# Antibody Fv variants against ribosomal protein uS10

The target was the eukaryotic small ribosomal subunit protein uS10: MDKPQKTSTEEAPVHRIRITLTSKNVKSLEKVCGDLIKSAKDKKLKVKGPVRLPTKVLRITTRKTPCGEGSKTWDRFQMRIHKRLIDLHSSSEVVKQITSIPIEPGVEVEVTIADAS

The starting Fv, with each chain numbered sequentially, was: VH: EVQLVESGGGLVQPGGSLRLSCATSGFKSIIYWLSWVRQAPGKGLVWIGEVFVLDLHKNYTPSLKDQFTISRDNAKNTLYLQMNSLRAEDTAVYYCTRPPNFLLPSEDERKGYWGQGTLVTVSS VL: DIQMTQSPSSLSASVGDRVTITCRASQDISKYLNWYQQKPGKAPKLLIYYADYLESGVPSRFSGSGSGTDFTFTISSLQPEDIATYYCQQSYSSTTTFGQGTKLEIK

In silico complex, binder last:
Amino acid sequence: MDKPQKTSTEEAPVHRIRITLTSKNVKSLEKVCGDLIKSAKDKKLKVKGPVRLPTKVLRITTRKTPCGEGSKTWDRFQMRIHKRLIDLHSSSEVVKQITSIPIEPGVEVEVTIADAS
Amino acid sequence: EVQLVESGGGLVQPGGSLRLSCATSGFKSIIYWLSWVRQAPGKGLVWIGEVFVLDLHKNYTPSLKDQFTISRDNAKNTLYLQMNSLRAEDTAVYYCTRPPNFLLPSEDERKGYWGQGTLVTVSS
Amino acid sequence: DIQMTQSPSSLSASVGDRVTITCRASQDISKYLNWYQQKPGKAPKLLIYYADYLESGVPSRFSGSGSGTDFTFTISSLQPEDIATYYCQQSYSSTTTFGQGTKLEIK
Repeated sequence: MDKPQKTSTEEAPVHRIRITLTSKNVKSLEKVCGDLIKSAKDKKLKVKGPVRLPTKVLRITTRKTPCGEGSKTWDRFQMRIHKRLIDLHSSSEVVKQITSIPIEPGVEVEVTIADAS
Repeated sequence: EVQLVESGGGLVQPGGSLRLSCATSGFKSIIYWLSWVRQAPGKGLVWIGEVFVLDLHKNYTPSLKDQFTISRDNAKNTLYLQMNSLRAEDTAVYYCTRPPNFLLPSEDERKGYWGQGTLVTVSS
Repeated sequence: DIQMTQSPSSLSASVGDRVTITCRASQDISKYLNWYQQKPGKAPKLLIYYADYLESGVPSRFSGSGSGTDFTFTISSLQPEDIATYYCQQSYSSTTTFGQGTKLEIK
């Protein structure tokens, strides 16, 4: 018994990655979240979420008639912007696979990195 | 707006060394890989290795690992390939590439990109 | 390393023909498979990613399919400008590999 050391490959650093997903289309948002979480779990990554962040509601009130002389009536327009957050702990190598998964149009992505603890 | 431009190719004698550069521009994120790929005249594509821009972690084709070293200078936005102990079989066009990446914020950044290539000729 | 085997290594077809190229991986790579086109004297160009998604600006006559180990690239109606060498590439493992290439010529 005397194996000095095994040949080792350098281990990839593990990063805490926060993925923030934003869309007006809640179905697209949920699909993308599901795909990312499924991929992360298939790679046996430590994953948290999706966390539902507060929905932003934009309201615009405007006049129904351009001249404003007749009866004074108003239109209201409302848009909901949905937001989800996923945290995962991943090596750079596994990030390569996750970044290869296509994302539906209309979903905006922001990724932030924290040091691994 | 996204560009990859290789440089540093040329004629070198067997046993010599050469460093290739790839200037990268138009990328706003650091969460992506950059790769080197070569193609000998009349032959197919051979992946050499890659670097993750965020943490500079590297992967190599095992048979090329001892001969090639990839590095990245993030301050200069430049990817390097150091080639040592060159042989005639290393004669090729060398490309830098960035694979498609769907976690980037813009459509242009999400696409895959290739440089134009730089020729390295190893002959005595 | 994951070996990628393309078939055929070369082929000739007429304008308007349906062209099919296959790529087999030595192990399951899910859908982590790209297809590239390379014209003589040019850098490779990505056509298909994640087995069956078209890169933006790529004509719809190009398509891909498959998962696991067997993948297919199809040109539905061959055009003269499609003369090129085509490569598959797995992006599953940390050591990326290409198929040996398929040279496509017009009769």

All structures and binding outcomes here came from computed predictions, not from measurements.

## VH L54I

Carrying VH L54I, the binder was predicted to bind worse than the running best, then the starting design. Leu54, in CDR-H2, had rested against His15 and Ile113 on the target's strands, whereas isoleucine reached only Ile113. Isoleucine branches closer to the backbone, which may have kept it from spanning both.

Elsewhere, VH Trp33 lost its hydrogen bond to the backbone of target Ser92, and VL Tyr50 lost touch with target Ile101. VH Leu103 and Arg110 picked up target Val109 and Ile103, respectively. Leu54 was kept.

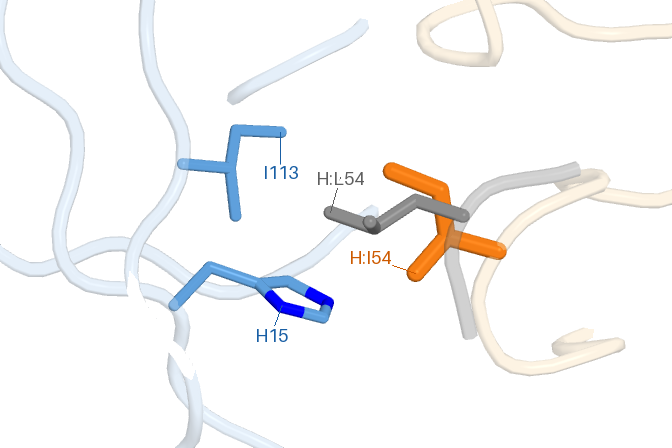
VH L54I beside target His15 and Ile113, with the old side chain in gray, the new one in orange and target residues in blue. Only one of the repeated predictions is pictured each time, with dashes for its possible hydrogen bonds; the discussion ignores those that don't recur across predictions.

## VH I31F

VH I31F left the binder's predicted hold on the target tighter than that of the running best. Ile31, in CDR-H1, had touched target Val111 and Ile113. Phenylalanine kept both and extended to Ile17 on a strand and Val95 on a helix. These side chains form a hydrophobic patch, and the larger ring probably covered it more fully.

VH His57 also settled against target Glu93. VH Trp33 again lost its hydrogen bond to Ser92, so that loss did not always accompany a decline. This variant became the running best.

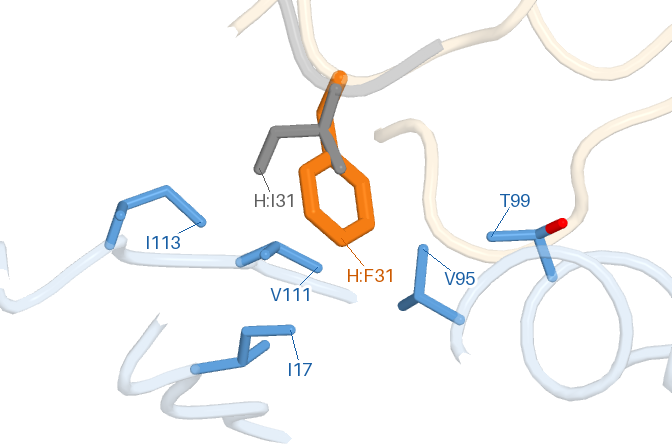
VH I31F with target Ile17, Val95, Thr99, Val111 and Ile113.

## VL Y92R

For VL Y92R, predicted affinity showed no real departure from the running best. Tyr92, in CDR-L3, had lain against the target's helical Gln97 and hydrogen-bonded to it through its own backbone. Arginine gave up the packing but retained the bond. A backbone bond can survive a change of side chain, which may explain the tolerance. The replacement was not carried forward.

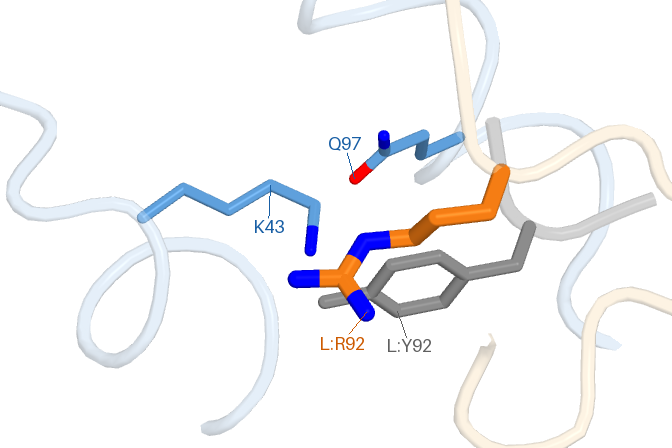
VL Y92R with target Lys43 and Gln97.

## VH L56G

VH L56G, when placed in the running best, left predicted binding about where it was. Although position 56 lies in CDR-H2, neither leucine nor glycine made a lasting contact with the target. Glycine removes the side chain and allows more backbone freedom, but neither change seemed to matter here. Leu56 stayed.

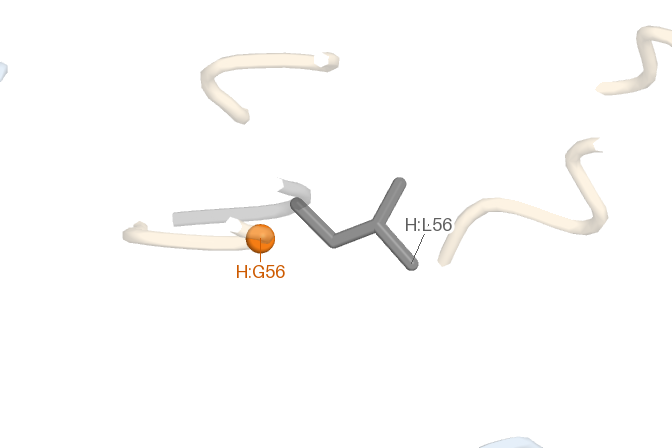
VH L56G, with no target residue near enough to be drawn.

## VH D55Y

Judged against the running best, VH D55Y conferred diminished predicted binding. Asp55, in CDR-H2, had sat against target Pro13 and His15 and hydrogen-bonded to the histidine. Tyrosine preserved the His15 interactions but traded Pro13 for Ile113.

Its neighbors shifted too: VH Phe52 lost target Ser92, VH Leu54 lost His15, and VH His57 left Ala12 and met Ser92. The bulky ring may have disturbed the fit of the whole loop, even with the hydrogen bond intact. Asp55 was retained.

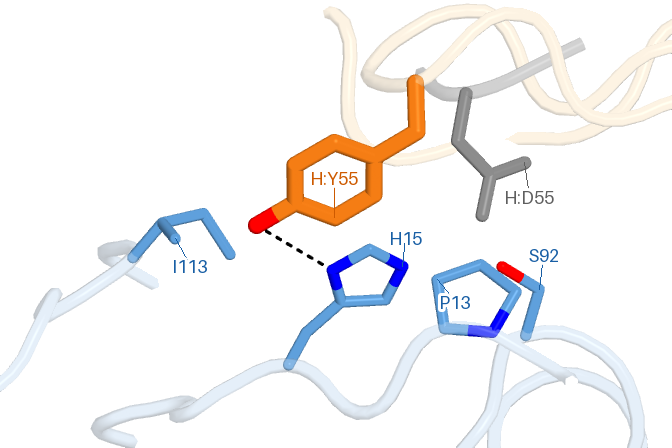
VH D55Y with target Pro13, His15, Ser92 and Ile113.

## VL Y92K

With VL Y92K, the binder was predicted to bind much like the running best. Lysine reproduced both of tyrosine's interactions with target Gln97, the packing and the backbone hydrogen bond. Since arginine had fared similarly without the packing, neither that contact nor a positive charge appeared to count for much. Tyr92 remained.

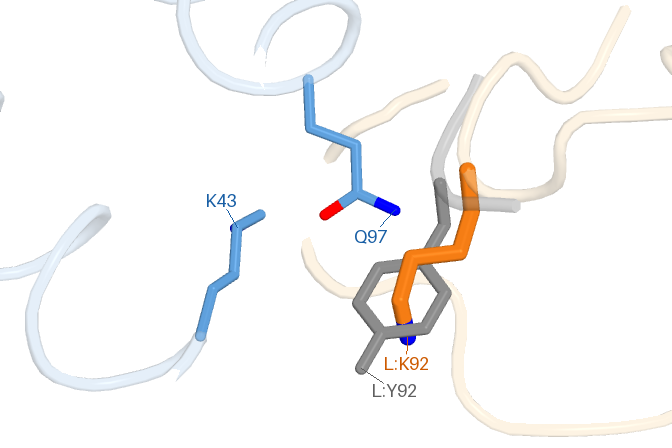
VL Y92K with target Lys43 and Gln97.

## VL S94E

VL S94E left the modelled hold on the target essentially as it was in the running best. Ser94, in CDR-L3, had only grazed target Glu93 and Lys96. The longer glutamate pressed against Glu93, bringing like charges together. VH Asp55 meanwhile gained a hydrogen bond to target Ser92, and VH His57 lost its packing against Glu93.

The added contacts may have offset the repulsion, or the flexible acidic side chains may have remained well solvated. Ser94 was kept.

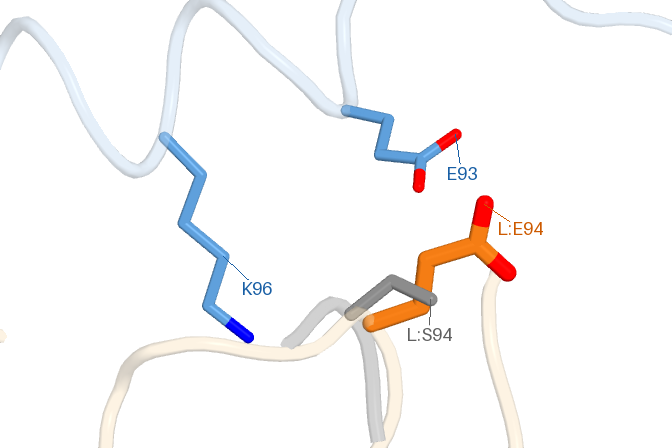
VL S94E with target Glu93 and Lys96.

## VL Y49F

The affinity computed for VL Y49F was about level with that of the running best. This framework residue lay against Pro102 in a target loop, whether it was tyrosine or phenylalanine. Aromatic rings stack well on proline, and the result suggested that the hydroxyl was dispensable. VL Tyr32 lost contact with target Ser100 at no evident cost. The replacement was not adopted.

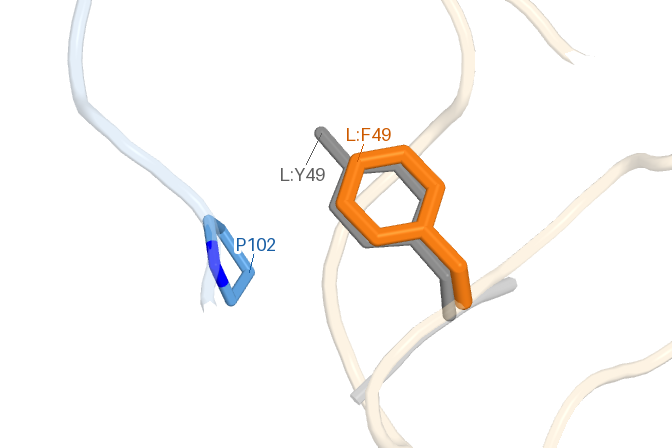
VL Y49F with target Pro102.

## VH H57F

Introduced into the running best, VH H57F shifted predicted binding unfavorably. His57, in CDR-H2, had touched target Ala12 and Glu93 and formed a hydrogen bond with the glutamate. Phenylalanine held on to Ala12 and added Pro13 and Ser92, but lost Glu93 altogether. A larger, wholly nonpolar ring may have been a poor substitute beside an acidic residue. His57 stayed.

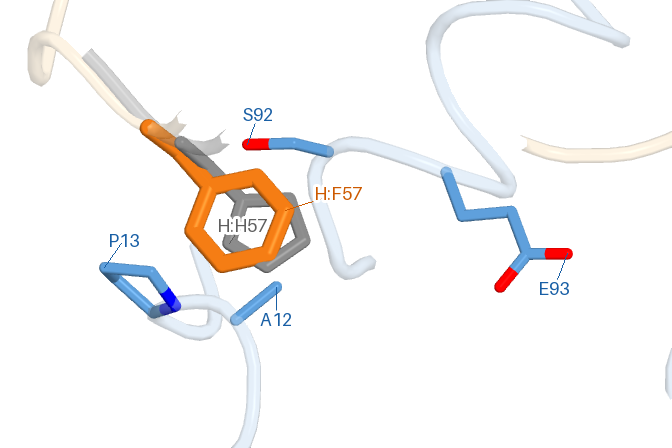
VH H57F with target Ala12, Pro13, Ser92 and Glu93.

## VL Y92Q

Compared with the running best, VL Y92Q conferred no appreciable change in predicted binding. Glutamine, like arginine, maintained the backbone hydrogen bond to target Gln97 without tyrosine's packing. Elsewhere, VH Lys65 came against target Lys6.

Aromatic, basic and neutral polar side chains had now performed alike at this position, suggesting that its contribution came mainly through the backbone. Tyr92 was left in place.

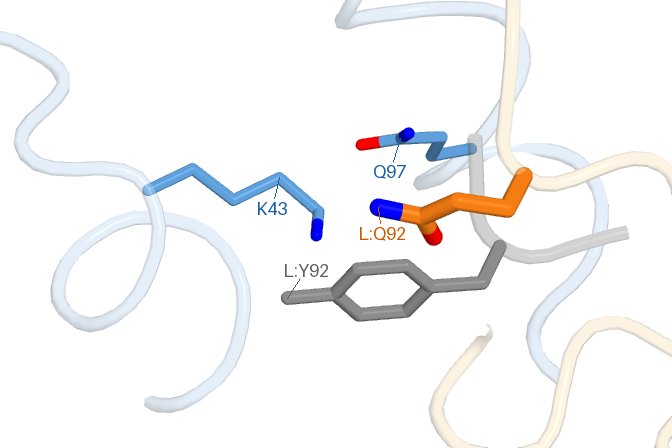
VL Y92Q with target Lys43 and Gln97.

## VH K58I

Bearing VH K58I, the binder was predicted to bind better than the running best. Lys58, in CDR-H2, had made no persistent target contact, and isoleucine only brushed Thr7, Ser8 and Thr9 near the target's N terminus. Such faint contacts hardly explained the gain.

The clearer changes lay on the target helix, where VH Phe31 gained Thr99 and VH Trp33 gained Val95 and Thr99. Exchanging a flexible, charged side chain for a branched hydrophobic one may have indirectly helped those aromatics settle. This variant, with both Phe31 and Ile58, became the running best.

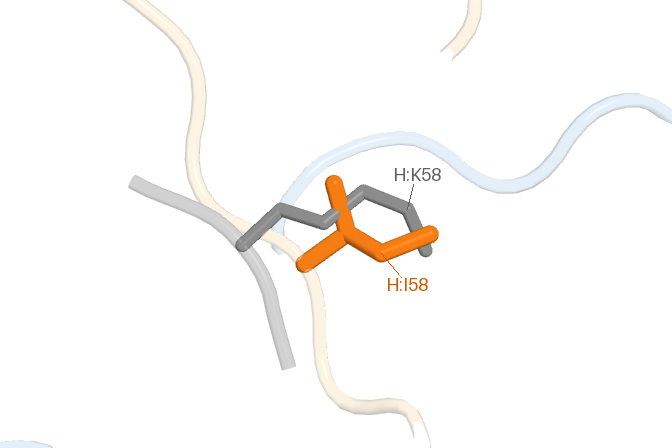
VH K58I, with no target residue close enough to be shown.

## VH H57K

VH H57K loosened the predicted hold on the target relative to the running best. In this background, His57 had rested on target Ala12 and Pro13 and no longer bonded to Glu93. Lysine abandoned both loop residues and only skimmed Glu93, forming no salt bridge despite its opposite charge. VH Tyr60 also lost target Ser8, and VH Leu103 lost Val109.

Taken with the phenylalanine result, this suggested that the site suited a compact, polar ring better than either a nonpolar ring or a flexible cation. His57 was retained.

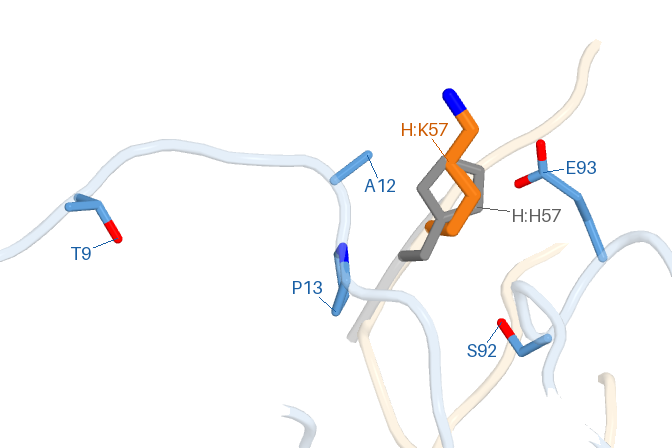
VH H57K with target Thr9, Ala12, Pro13, Ser92 and Glu93.

## VH E50Y

Predicted affinity with VH E50Y was close to that of the running best. Glu50, in CDR-H2, had both touched the target's helical Lys96 and formed a salt bridge with it. Tyrosine kept only the packing, and VH Tyr60 lost target Ser8.

Salt bridges carry a cost for stripping water from their charges, so this one may have offered little over an aromatic ring lying along the lysine. Glu50 remained.

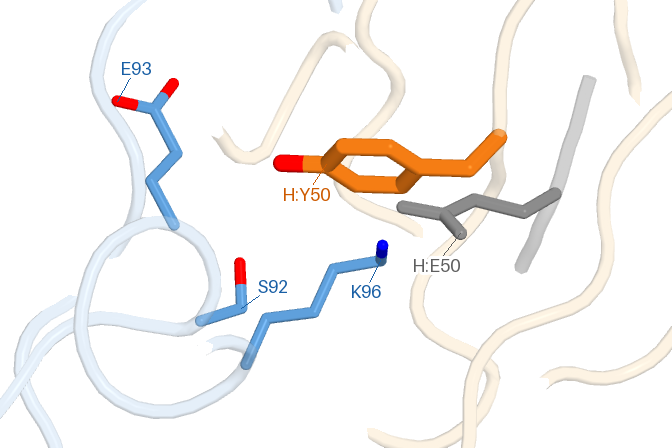
VH E50Y with target Ser92, Glu93 and Lys96.

## VH F31V

VH F31V, placed in the running best, shifted predicted binding sharply for the worse. Phe31 had spanned target Ile17, Val95, Thr99, Val111 and Ile113, while valine reached only Ile113. VH Trp33 also lost Val95 and Thr99, and VH Tyr60 lost Ser8. A new contact from VH Phe52 to Val95, and hydrogen bonds from the VL Ser93 backbone and VL Thr96 to target Lys96, did not compensate.

Phenylalanine had now outperformed both isoleucine and valine, supporting the inference that this patch rewarded broad hydrophobic coverage. Phe31 was kept.

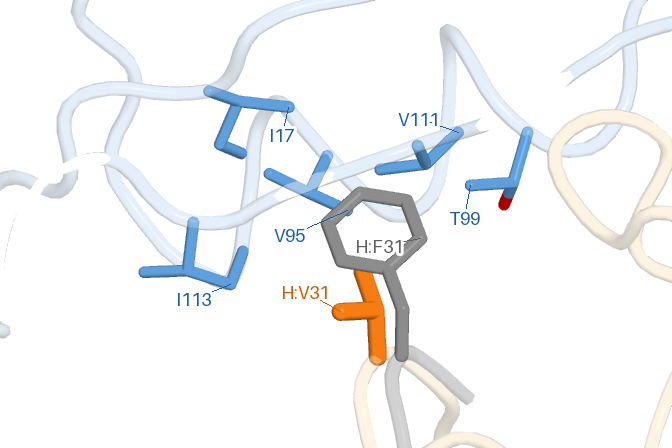
VH F31V with target Ile17, Val95, Thr99, Val111 and Ile113.

## VH L104W

Judged against the running best, VH L104W conferred greatly diminished predicted binding. Leu104, in CDR-H3, had made only glancing contact with target Val109. Tryptophan lay against Val111, part of the patch already occupied by VH Phe31.

At the same time, Phe31 lost target Thr99, and VH Trp33 lost Val95 and Thr99, the very contacts that had appeared with K58I. The large indole may have wedged those aromatics away from the helix. Leu104 stayed.

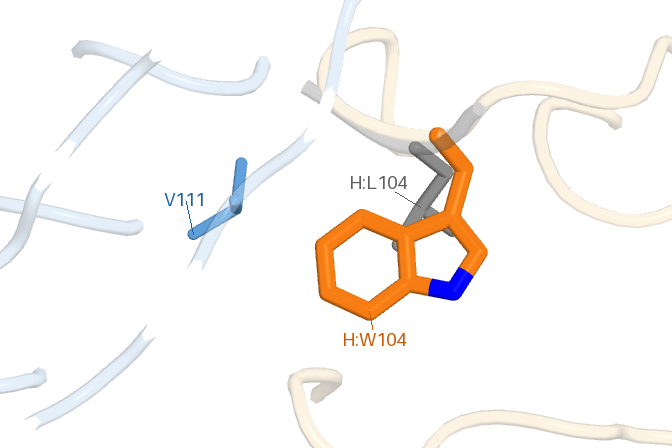
VH L104W with target Val111.

## VH N101M

Carrying VH N101M, the binder was expected to bind worse than the running best. Asparagine and methionine at this CDR-H3 position both touched target Thr99. VL Tyr32 gained a hydrogen bond to the backbone of target Gln97, and VL Thr96 gained one to Lys96, while VH Tyr60 lost Ser8.

These contacts did not clearly explain the decline. The short, polar asparagine may simply have suited the loop's shape better, and it was retained.

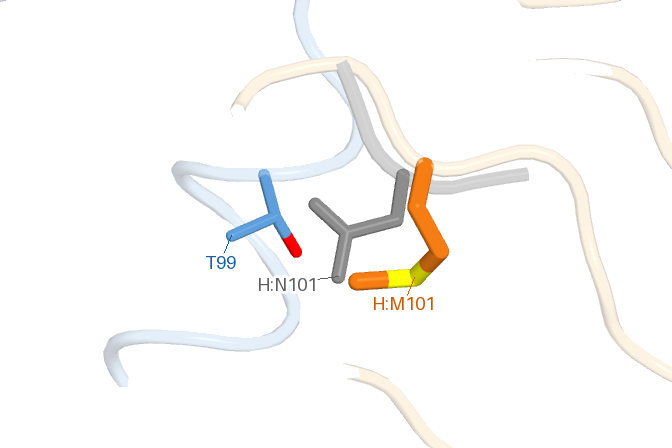
VH N101M with target Thr99.

## The resulting design and the target's preferences

The best design overall combined VH I31F and K58I. It was predicted to bind far better than the starting Fv, with moderate confidence in the modelled interface.

Its sequence was: VH: EVQLVESGGGLVQPGGSLRLSCATSGFKSIFYWLSWVRQAPGKGLVWIGEVFVLDLHINYTPSLKDQFTISRDNAKNTLYLQMNSLRAEDTAVYYCTRPPNFLLPSEDERKGYWGQGTLVTVSS VL: DIQMTQSPSSLSASVGDRVTITCRASQDISKYLNWYQQKPGKAPKLLIYYADYLESGVPSRFSGSGSGTDFTFTISSLQPEDIATYYCQQSYSSTTTFGQGTKLEIK

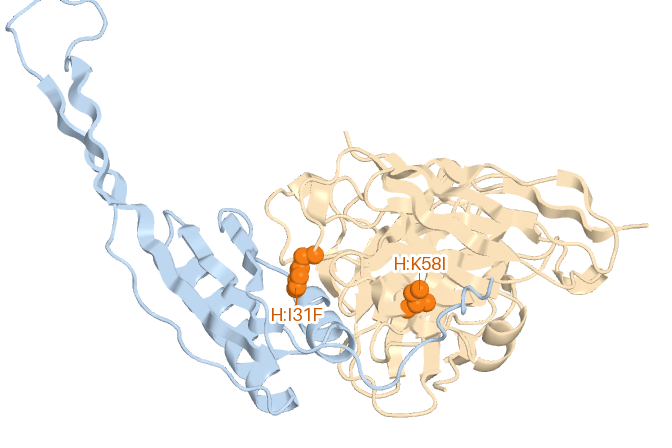
The whole final complex, with the target in pale blue, the binder in pale orange and side chains that differ from the start as orange spheres.

Above all, the predictions favored a large aromatic at VH 31, covering target Ile17, Val95, Thr99, Val111 and Ile113, with VH Trp33 close against the adjoining helix. Isoleucine was preferred to lysine at VH 58, probably for an indirect reason. Around target Ala12, Pro13 and His15, they favored keeping VH Leu54, the small acidic Asp55 and the polar ring of His57.

In CDR-H3, Asn101 and Leu104 were preferred to the larger residues tried. VH Phe102 made a backbone hydrogen bond with target Thr99, VH Leu103 reached Ile19, Val109 and Val111, and VL Tyr49, Tyr50 and Tyr53 gathered around Pro102. Of these residues only Tyr49 was varied, and phenylalanine served about as well. VH 50 and 56 and VL 92 and 94 also tolerated their replacements without a predicted gain.

The predictions argued against shrinking VH 31, adding bulk at VH 55 or 104, and exchanging VH His57 for a nonpolar ring or a flexible cation. They favored a close fit across the target's hydrophobic strands and helix, whose loss extra hydrogen bonds elsewhere did not make up.